# Tuning an antibody Fv against a translation elongation factor-like protein

The binder covers a patch of strands and adjoining loops on a translation elongation factor-like protein from the Patescibacteria group, where hydrophobic side chains lie among charged ones. All structures and changes in binding described here are computed predictions, untested by experiment.

Target: MRQVQGKLIGKVEHYYDKIGVMALRLKDVLKKGDTIRIEGGDKSFKQKIVSMQIDHEVVTSAKKGSDIGIKVSKKAREGYRVYKINL

Starting Fv: VH: QVQLVQSGAEVKKPGSSVKVSCKASGYTFNKHSISWVRQAPGQGLEYLGIIFPHDGTTNYNEKFKGRVTITADKSTSTAYMELSSLRSEDTAVYYCARLAKSRRGGQANFGVWGQGTMVTVSS VL: DVVMTQSPLSLPVTLGQPASISCRSSQSIPPSHFYSGLYWFQQRPGQSPRRLIYKISNRSSGVPDRFSGSGSGTDFTLKISRVEAEDVGVYYCMQNKDLPETFGQGTKLEIK

Co-folded model of the target and the binder:
């Protein structure tokens, strides 16, 4: 059981290492400024959403079911889980 | 109407640099990436690089290995591509383009390309 | 990098006949709902390219319905059901599944 909880909003489906963007299909709404936690393997990190895109277009919010790219501060990999954290 | 308007043709000597401008209008400049693509006479399309103006993130074709620099000026809605250490094989038409666009109908900026800038490198 | 390979590179066609252009990618382009895409561009003589097809099969606004795109995995096709004189030009596929964005070599369509 995890000690720190958050709502699962997706799994990383691709990571664009050349620009630091992870791609995922959202399971819940996400907005610029929300905090997320990305977990996989022995890695876990948190960050605030500062950049989201749909098909290379910058958006400030994205609905459940959207296919988005999120700029991330650390490398993510396919299969990593992404959680939205309420602070 | 979405437009990408590029600077005029240039004639350059080998070893020099060229900087091509691409002024965007008819959309929110920060929200969309701009790609740079060139086409040598009689040849196909070749990617140079991309910029995401909102945060300045770039990616370059490794073939050009440090010779290409792409920048954006949000205040003027203008992207720039600079190619250094020019050689005769760099003679080409250089395009800026919004290549990736899919979701929204209505606005006619699907795959919008600039008019092209001819750069001739001659000794 | 994802390598895009087109065939044929030269395509002479009789007016009114169908034309088919193949594009093969070196890596699978999944039917992903993310950044993934397979695009077709048309470049008429003396003009900048224009997008015909995005995300494998969707026609851009103003593109006649005689153009269609299809495919999956690594194999993609652009078809023109009845070639018209205005279709002369060079056709390119492009992928944006990954960076760098890469183009096929181009297929020159001519009326014979």
């Amino acid at each position: 059981m995890r000690q720190v909880q958050g709502k699962l909003i997706g799994k990383v489906e691709h990571y664009y290492d050349k620009i630091g963007v992870m791609a995922l299909r959202l399971k819940d709404v996400l907005k610029k400024g929300d905090t997320i936690r990305i977990e996989g393997g022995d890695k876990s990190f948190k960050q605030k959403i500062v950049s989201m895109q749909i098909d290379h277009e910058v958006v400030t919010s994205a609905k459940k079911g959207s296919d988005i790219g999120i700029k991330v501060s650390k490398k993510a990999r396919e299969g990593y889980r992404v959680y939205k954290i309420n602070l | 109407q979405v437009q990408l308007v590029q600077s005029g043709a240039e004639v350059k000597k080998p070893g020099s640099s060229v900087k091509v401008s691409c002024k965007a209008s008819g959309y929110t400049f920060n929200k969309h990436s701009i790609s740079w693509v060139r086409q040598a006479p009689g040849q196909g399309l070749e990617y140079l690089g991309i910029i995401f103006p909102h945060d300045g993130t770039t990616n370059y074709n490794e073939k050009f290995k440090g010779r290409v620099t792409i920048t954006a000026d949000k205040s003027t809605s203008t992207a720039y591509m600079e190619l250094s250490s020019l050689r005769s094989e760099d003679t080409a038409v250089y395009y800026c383009a919004r290549l990736a666009k899919s979701r929204r109908g209505g606005q006619a900026n699907f795959g919008v390309w600039g008019q092209g800038t001819m750069v001739t490198v001659s000794s | 990098d994802v390598v895009m390979t087109q065939s044929p590179l030269s395509l002479p066609v009789t007016l009114g006949q169908p034309a088919s252009i193949s594009c093969r990618s070196s890596q699978s382009i999944p039917p992903s709902h993310f950044y993934s895409g397979l695009y077709w561009f048309q470049q008429r003589p003396g003009q900048s390219p224009r997008r015909l097809i995005y995300k494998i099969s969707n026609r851009s606004s103003g593109v006649p319905d005689r153009f269609s795109g299809s495919g999956s995995g690594t194999d993609f096709t652009l078809k023109i059901s009845r070639v018209e004189a205005e279709d002369v030009g060079v056709y390119y596929c492009m992928q944006n599944k990954d960076l760098p964005e890469t183009f096929g070599q181009g297929t020159k369509l001519e009326i014979k």

Binder residues carry H: (heavy) or L: (light), and target residues have no prefix. Numbering is sequential along each chain.

## Trial 1

H:F52L+H:D55Y+L:L99Y is expected to hurt. The variant cannot be placed reliably. Likely costs are the H:D55 salt bridge to K71 and the H:F52 ring against I19, Q53 and H56.

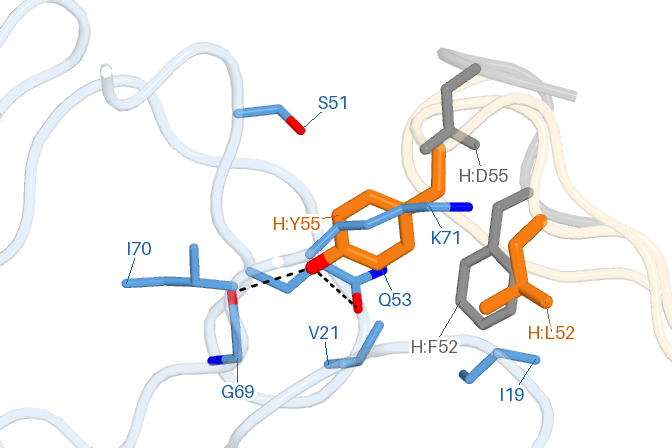
H:D55Y+H:F52L near I19, Q53 and K71, with old side chains gray, new ones orange and target residues blue. Throughout, dashed lines are the polar contacts of just the one model drawn; the text goes by what most predictions agree on, which may be fewer bonds.

## Trial 2

H:D55Y+H:S102Y+L:F34Q+L:Y35N is predicted to diminish binding sharply. Its placement is uncertain, but amides may poorly replace the light-chain rings covering A23 and Y16, and K71 again loses its acidic partner.

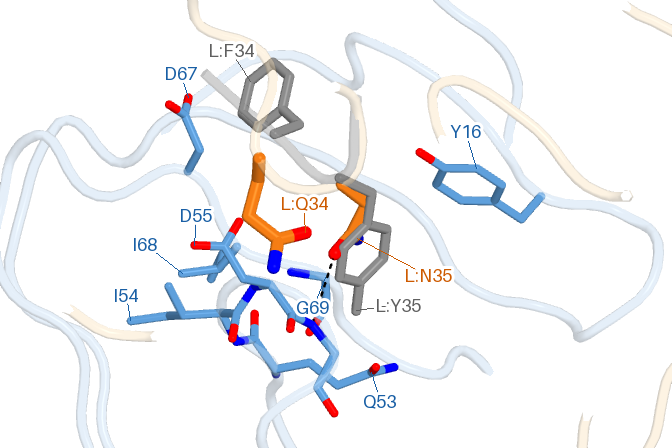
L:F34Q+L:Y35N near Y16, D55 and D67.

## Trial 3

H:S33F+H:R103L is far inferior by the score. No dependable complex emerges. The small H:S33 hydrogen-bonds to H56, whereas phenylalanine lacks the hydroxyl and may crowd that histidine.

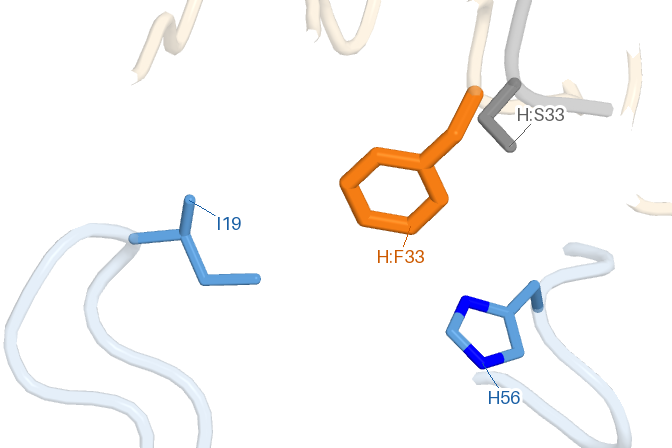
H:S33F near I19 and H56.

## Trial 4

H:D55I+H:A100R+L:S36I is expected to hurt badly. The geometry is unresolved, but isoleucine cannot pair with K71, and arginine may not fit where H:A100 meets H56.

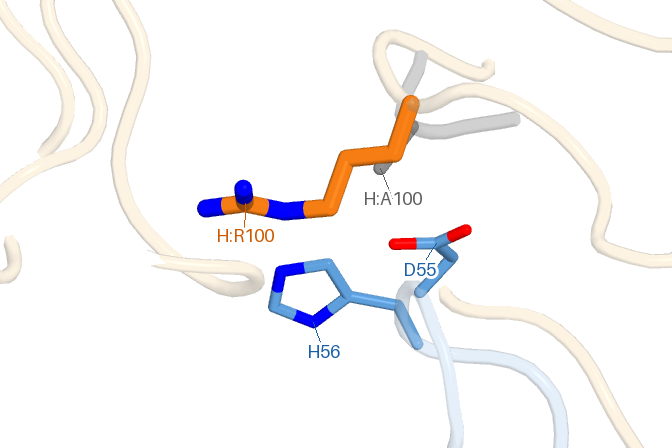
H:A100R beside D55 and H56.

## Trial 5

With H:F52S+L:H33N+L:K55H, predicted binding diminishes greatly. No trustworthy arrangement results. Stripping away the H:F52 ring and disturbing the L:H33 hydrogen bond to R25 could both contribute.

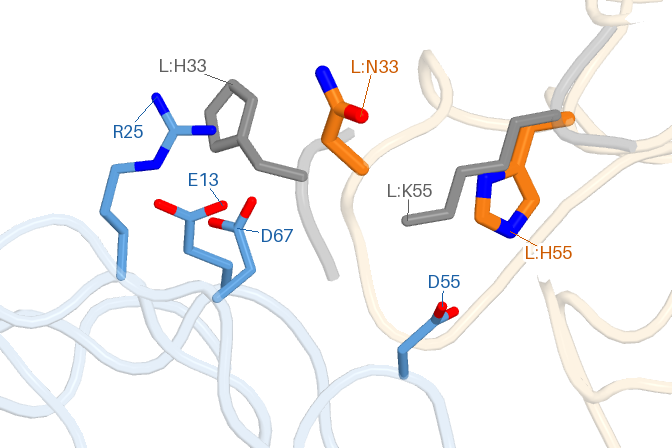
L:H33N+L:K55H near R25, D55 and D67.

## Trial 6

H:S33T+L:H33G+L:F34L is predicted to boost binding and replaces the start as the incumbent. Where phenylalanine met A23 and D67, L:L34 lies against Y16, A23, Q53, I54, I68 and G69. L:G33 gives up the R25 hydrogen bond but may let the loop seat leucine on this largely nonpolar patch. H:T33 keeps serine's hydrogen bond to H56 and adds one between their backbones.

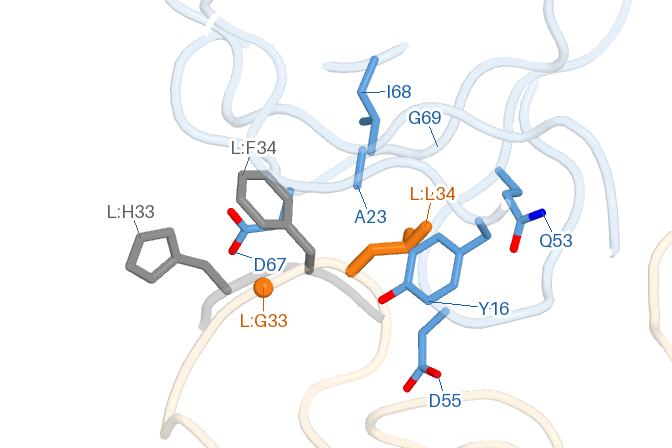
L:F34L+L:H33G near Y16, A23 and I68.

## Trial 7

H:N30W+H:T33L+H:F52L+H:D55E scores as far inferior to the incumbent. H:E55 preserves the K71 salt bridge, but H:L33 loses the hydrogen bonds to H56, and H:H54 its bond to S51. New packing against V58 apparently cannot compensate.

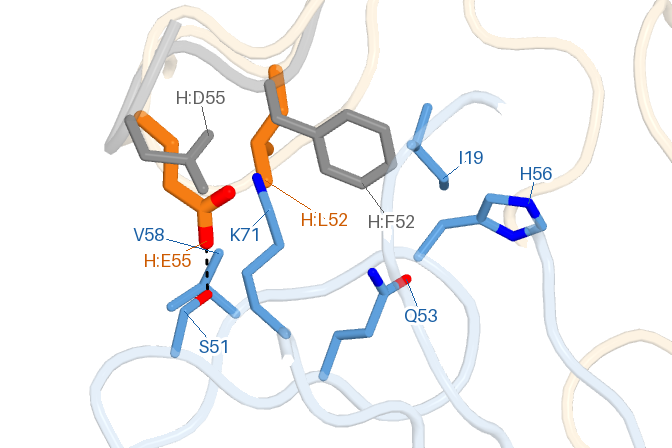
H:D55E+H:F52L near S51, V58 and K71.

## Trial 8

H:I50N+H:R103N is expected to hurt severely. The variant has no reliable placement, and the original residues only graze H56 and E57, so contacts leave the loss unexplained.

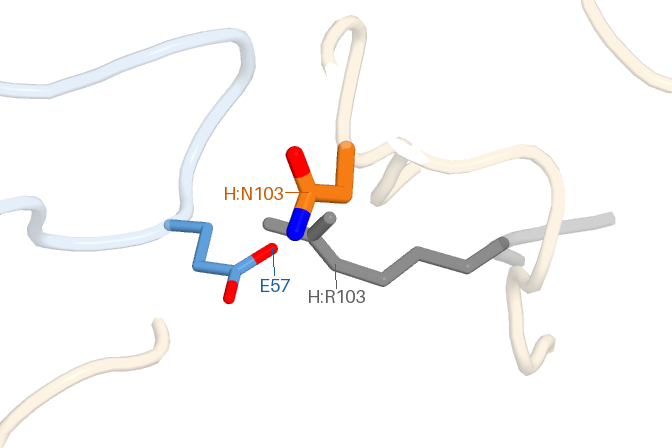
H:R103N near E57, overlaid on the incumbent's pose.

## Trial 9

L:L34M+L:Y35F is predicted to diminish binding. Methionine trades I54 packing for a backbone bond to D55, while phenylalanine gains I19 but loses tyrosine's hydrogen bond to Q53. Either loss could be responsible.

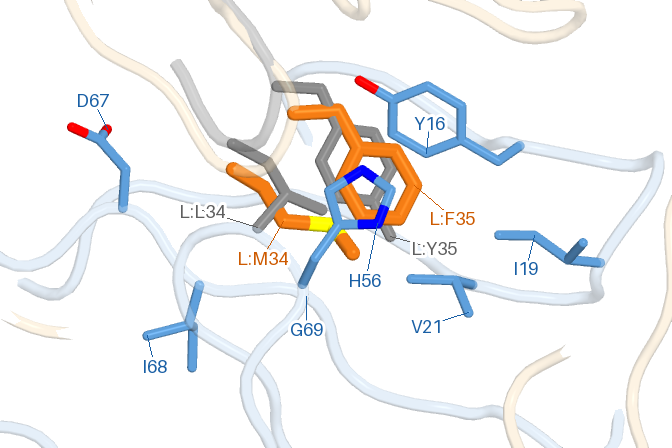
L:L34M+L:Y35F near Y16, I19 and H56.

## Trial 10

H:I50V+H:F52Y+H:D55K+L:S32M is greatly inferior by the score. Its docking is doubtful, though reversing the charge at H:D55 plausibly turns attraction to K71 into repulsion.

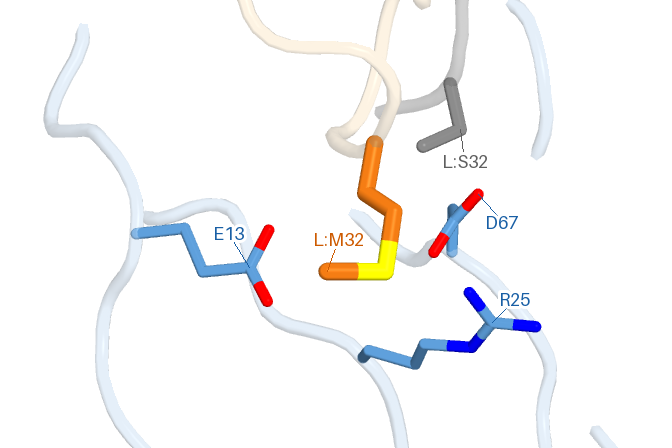
L:S32M near E13, R25 and D67.

## Trial 11

H:K101P+L:S32R is expected to help, and both mutations are kept. Serine scarcely reached D67, whereas the longer L:R32 forms a salt bridge with it, apparently tolerating the like charge of R25 nearby. H:P101, like the lysine before it, only brushes D55; it may stiffen its loop.

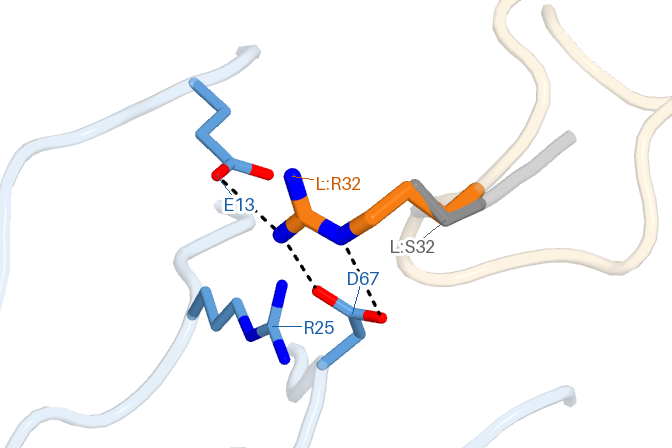
L:S32R near E13, R25 and D67.

## Trial 12

H:K31T+H:T57S+L:N96D is expected to hurt. The hydrogen bonds to V58, K71 and H56 survive, but the shorter H:T31 and H:S57 lose packing on V58 and I19, respectively. L:D96 also brings negative charge near D55, another possible cost.

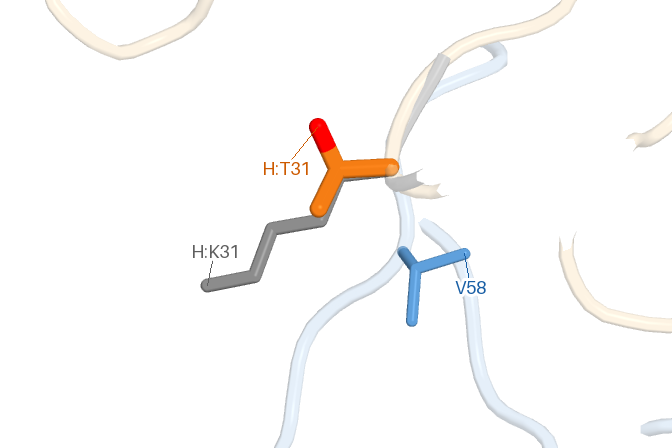
H:K31T beside V58.

## Trial 13

H:H54Y+L:S36T leaves predicted binding about level, so the incumbent stays. H:Y54 reaches K32 with a hydrogen bond, replacing histidine's bond to S51. L:T36 loses serine's bonds to D55, and H:D55 shifts from K71 to S51. Gains and losses may cancel.

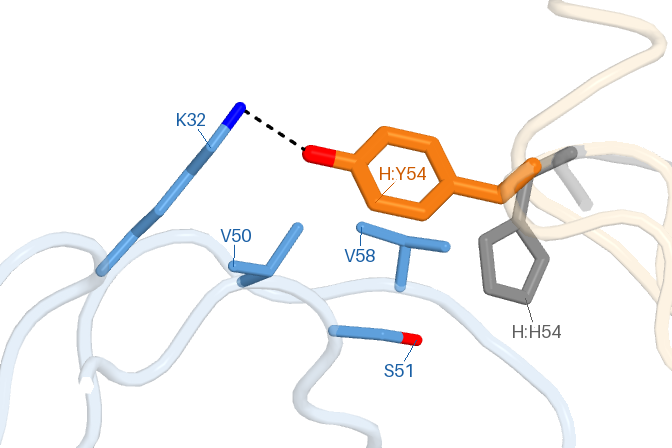
H:H54Y near K32, S51 and V58.

## Trial 14

H:P101I+L:R32G+L:L34K is predicted to diminish binding steeply. No credible complex is found. Glycine cannot bridge to D67, and lysine would put a charge on the patch that leucine covers.

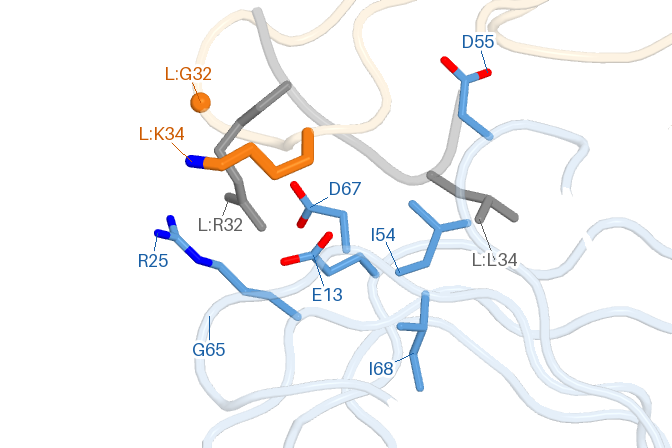
L:L34K+L:R32G near R25, D67 and I68, overlaid on the incumbent's pose.

## Trial 15

H:K31T+H:H54Y+L:N96D+L:E101H is superior by the score and becomes the incumbent. H:Y54 again bonds to K32 as H:D55 turns from K71 to S51, and H:T31 now retains V58 packing. Unlike trials 12 and 13, this combination spares both H:T57 and L:S36, which may explain the difference. L:H101 hardly meets H56, but removing the glutamate might offset the charge added by L:D96.

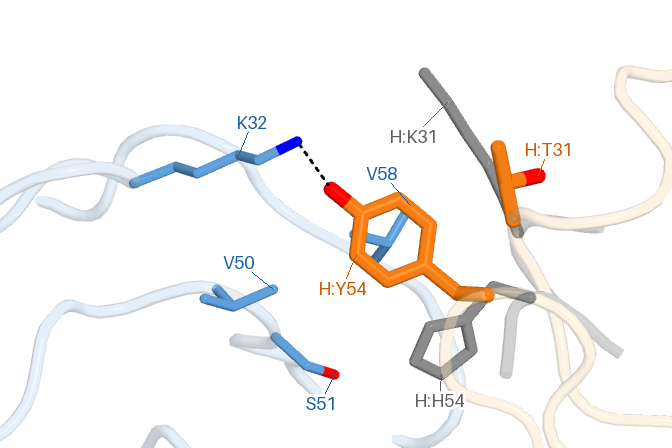
H:H54Y+H:K31T near K32, S51 and V58.

## Trial 16

H:I50V+H:Y54F+H:R103N+L:K97T is expected to hurt. Without a hydroxyl, H:F54 keeps V58 packing but loses the K32 bond. A new bond from H:N103 to the I54 backbone seems insufficient to make up for it.

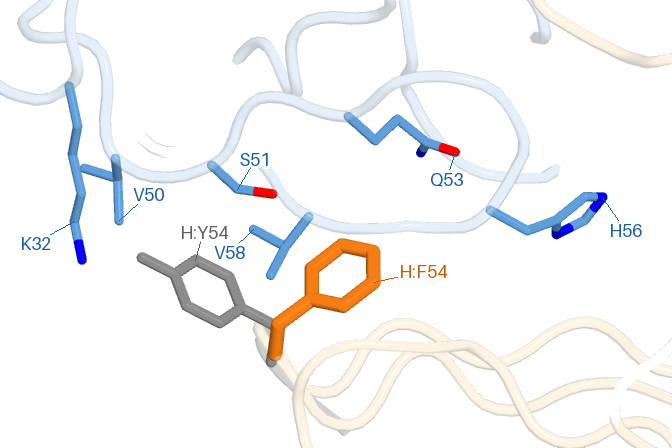
H:Y54F near K32, Q53 and V58.

## Trial 17

H:Y54H+L:R32S+L:D96N, which restores starting residues, is inferior by the score. The K32 bond disappears, as do the salt bridges L:R32 now makes with E13 and D67. Hydrogen bonds to S51, R25 and D55 and a restored K71 salt bridge appear to be worth less.

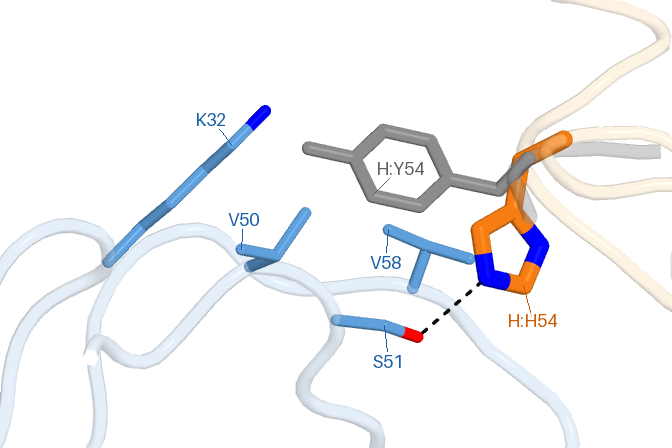
H:Y54H near K32, S51 and V58.

## Trial 18

H:H32N+H:F52Q+L:L34Y+L:Y39K is predicted to diminish binding greatly. H:N32 loses packing on H56, H:Q52 on Q53 and L:Y34 on I54. New hydrogen bonds form to E57 and Q53, so the contacts only partly explain so large a drop.

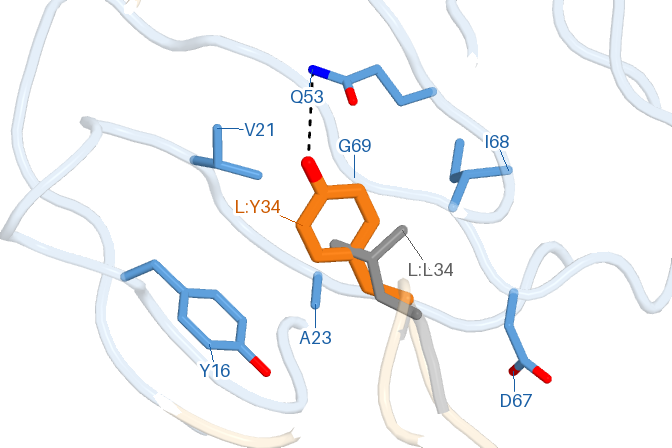
L:L34Y near Y16, V21 and Q53.

## The final design

The best design comes from trial 15 and is far superior to the start by the score. It carries H:K31T+H:S33T+H:H54Y+H:K101P+L:S32R+L:H33G+L:F34L+L:N96D+L:E101H.

Final Fv: VH: QVQLVQSGAEVKKPGSSVKVSCKASGYTFNTHTISWVRQAPGQGLEYLGIIFPYDGTTNYNEKFKGRVTITADKSTSTAYMELSSLRSEDTAVYYCARLAPSRRGGQANFGVWGQGTMVTVSS VL: DVVMTQSPLSLPVTLGQPASISCRSSQSIPPRGLYSGLYWFQQRPGQSPRRLIYKISNRSSGVPDRFSGSGSGTDFTLKISRVEAEDVGVYYCMQDKDLPHTFGQGTKLEIK

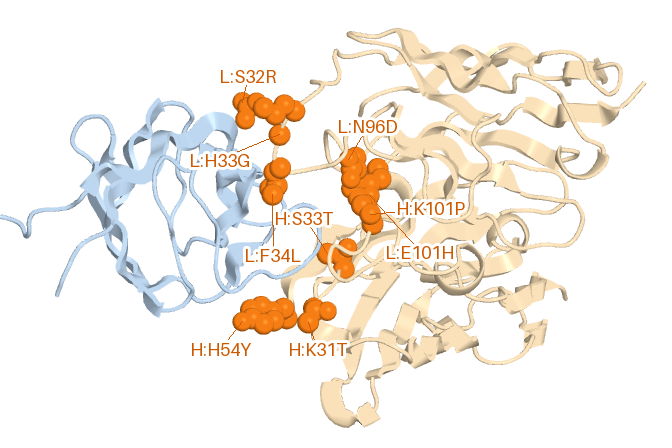
The final complex, with the target pale blue, the binder pale orange and side chains that differ from the start as orange spheres.

## What this target wants

Every trial combines mutations, so individual preferences are inferences. On the light chain, the predictions favor leucine at L:34, preceded by glycine, to cover the patch around Y16, A23 and I68. They also favor a long cation at L:32 for E13 and D67, tyrosine at L:35 against Y16 and H56, and serine at L:36 to bond with D55.

On the heavy chain, they favor a small hydroxyl residue at H:33 for H56, phenylalanine at H:52 against Q53 and V58, tyrosine at H:54 to reach K32, and threonine at H:57 for I19 and K71.

The predictions disfavor combinations that put bulk beside H56 at H:33 or H:100, place glutamine or lysine at L:34, or replace H:F52 or H:D55. The preference for that aspartate need not rest on its K71 salt bridge, since in the best design it bonds to S51 instead.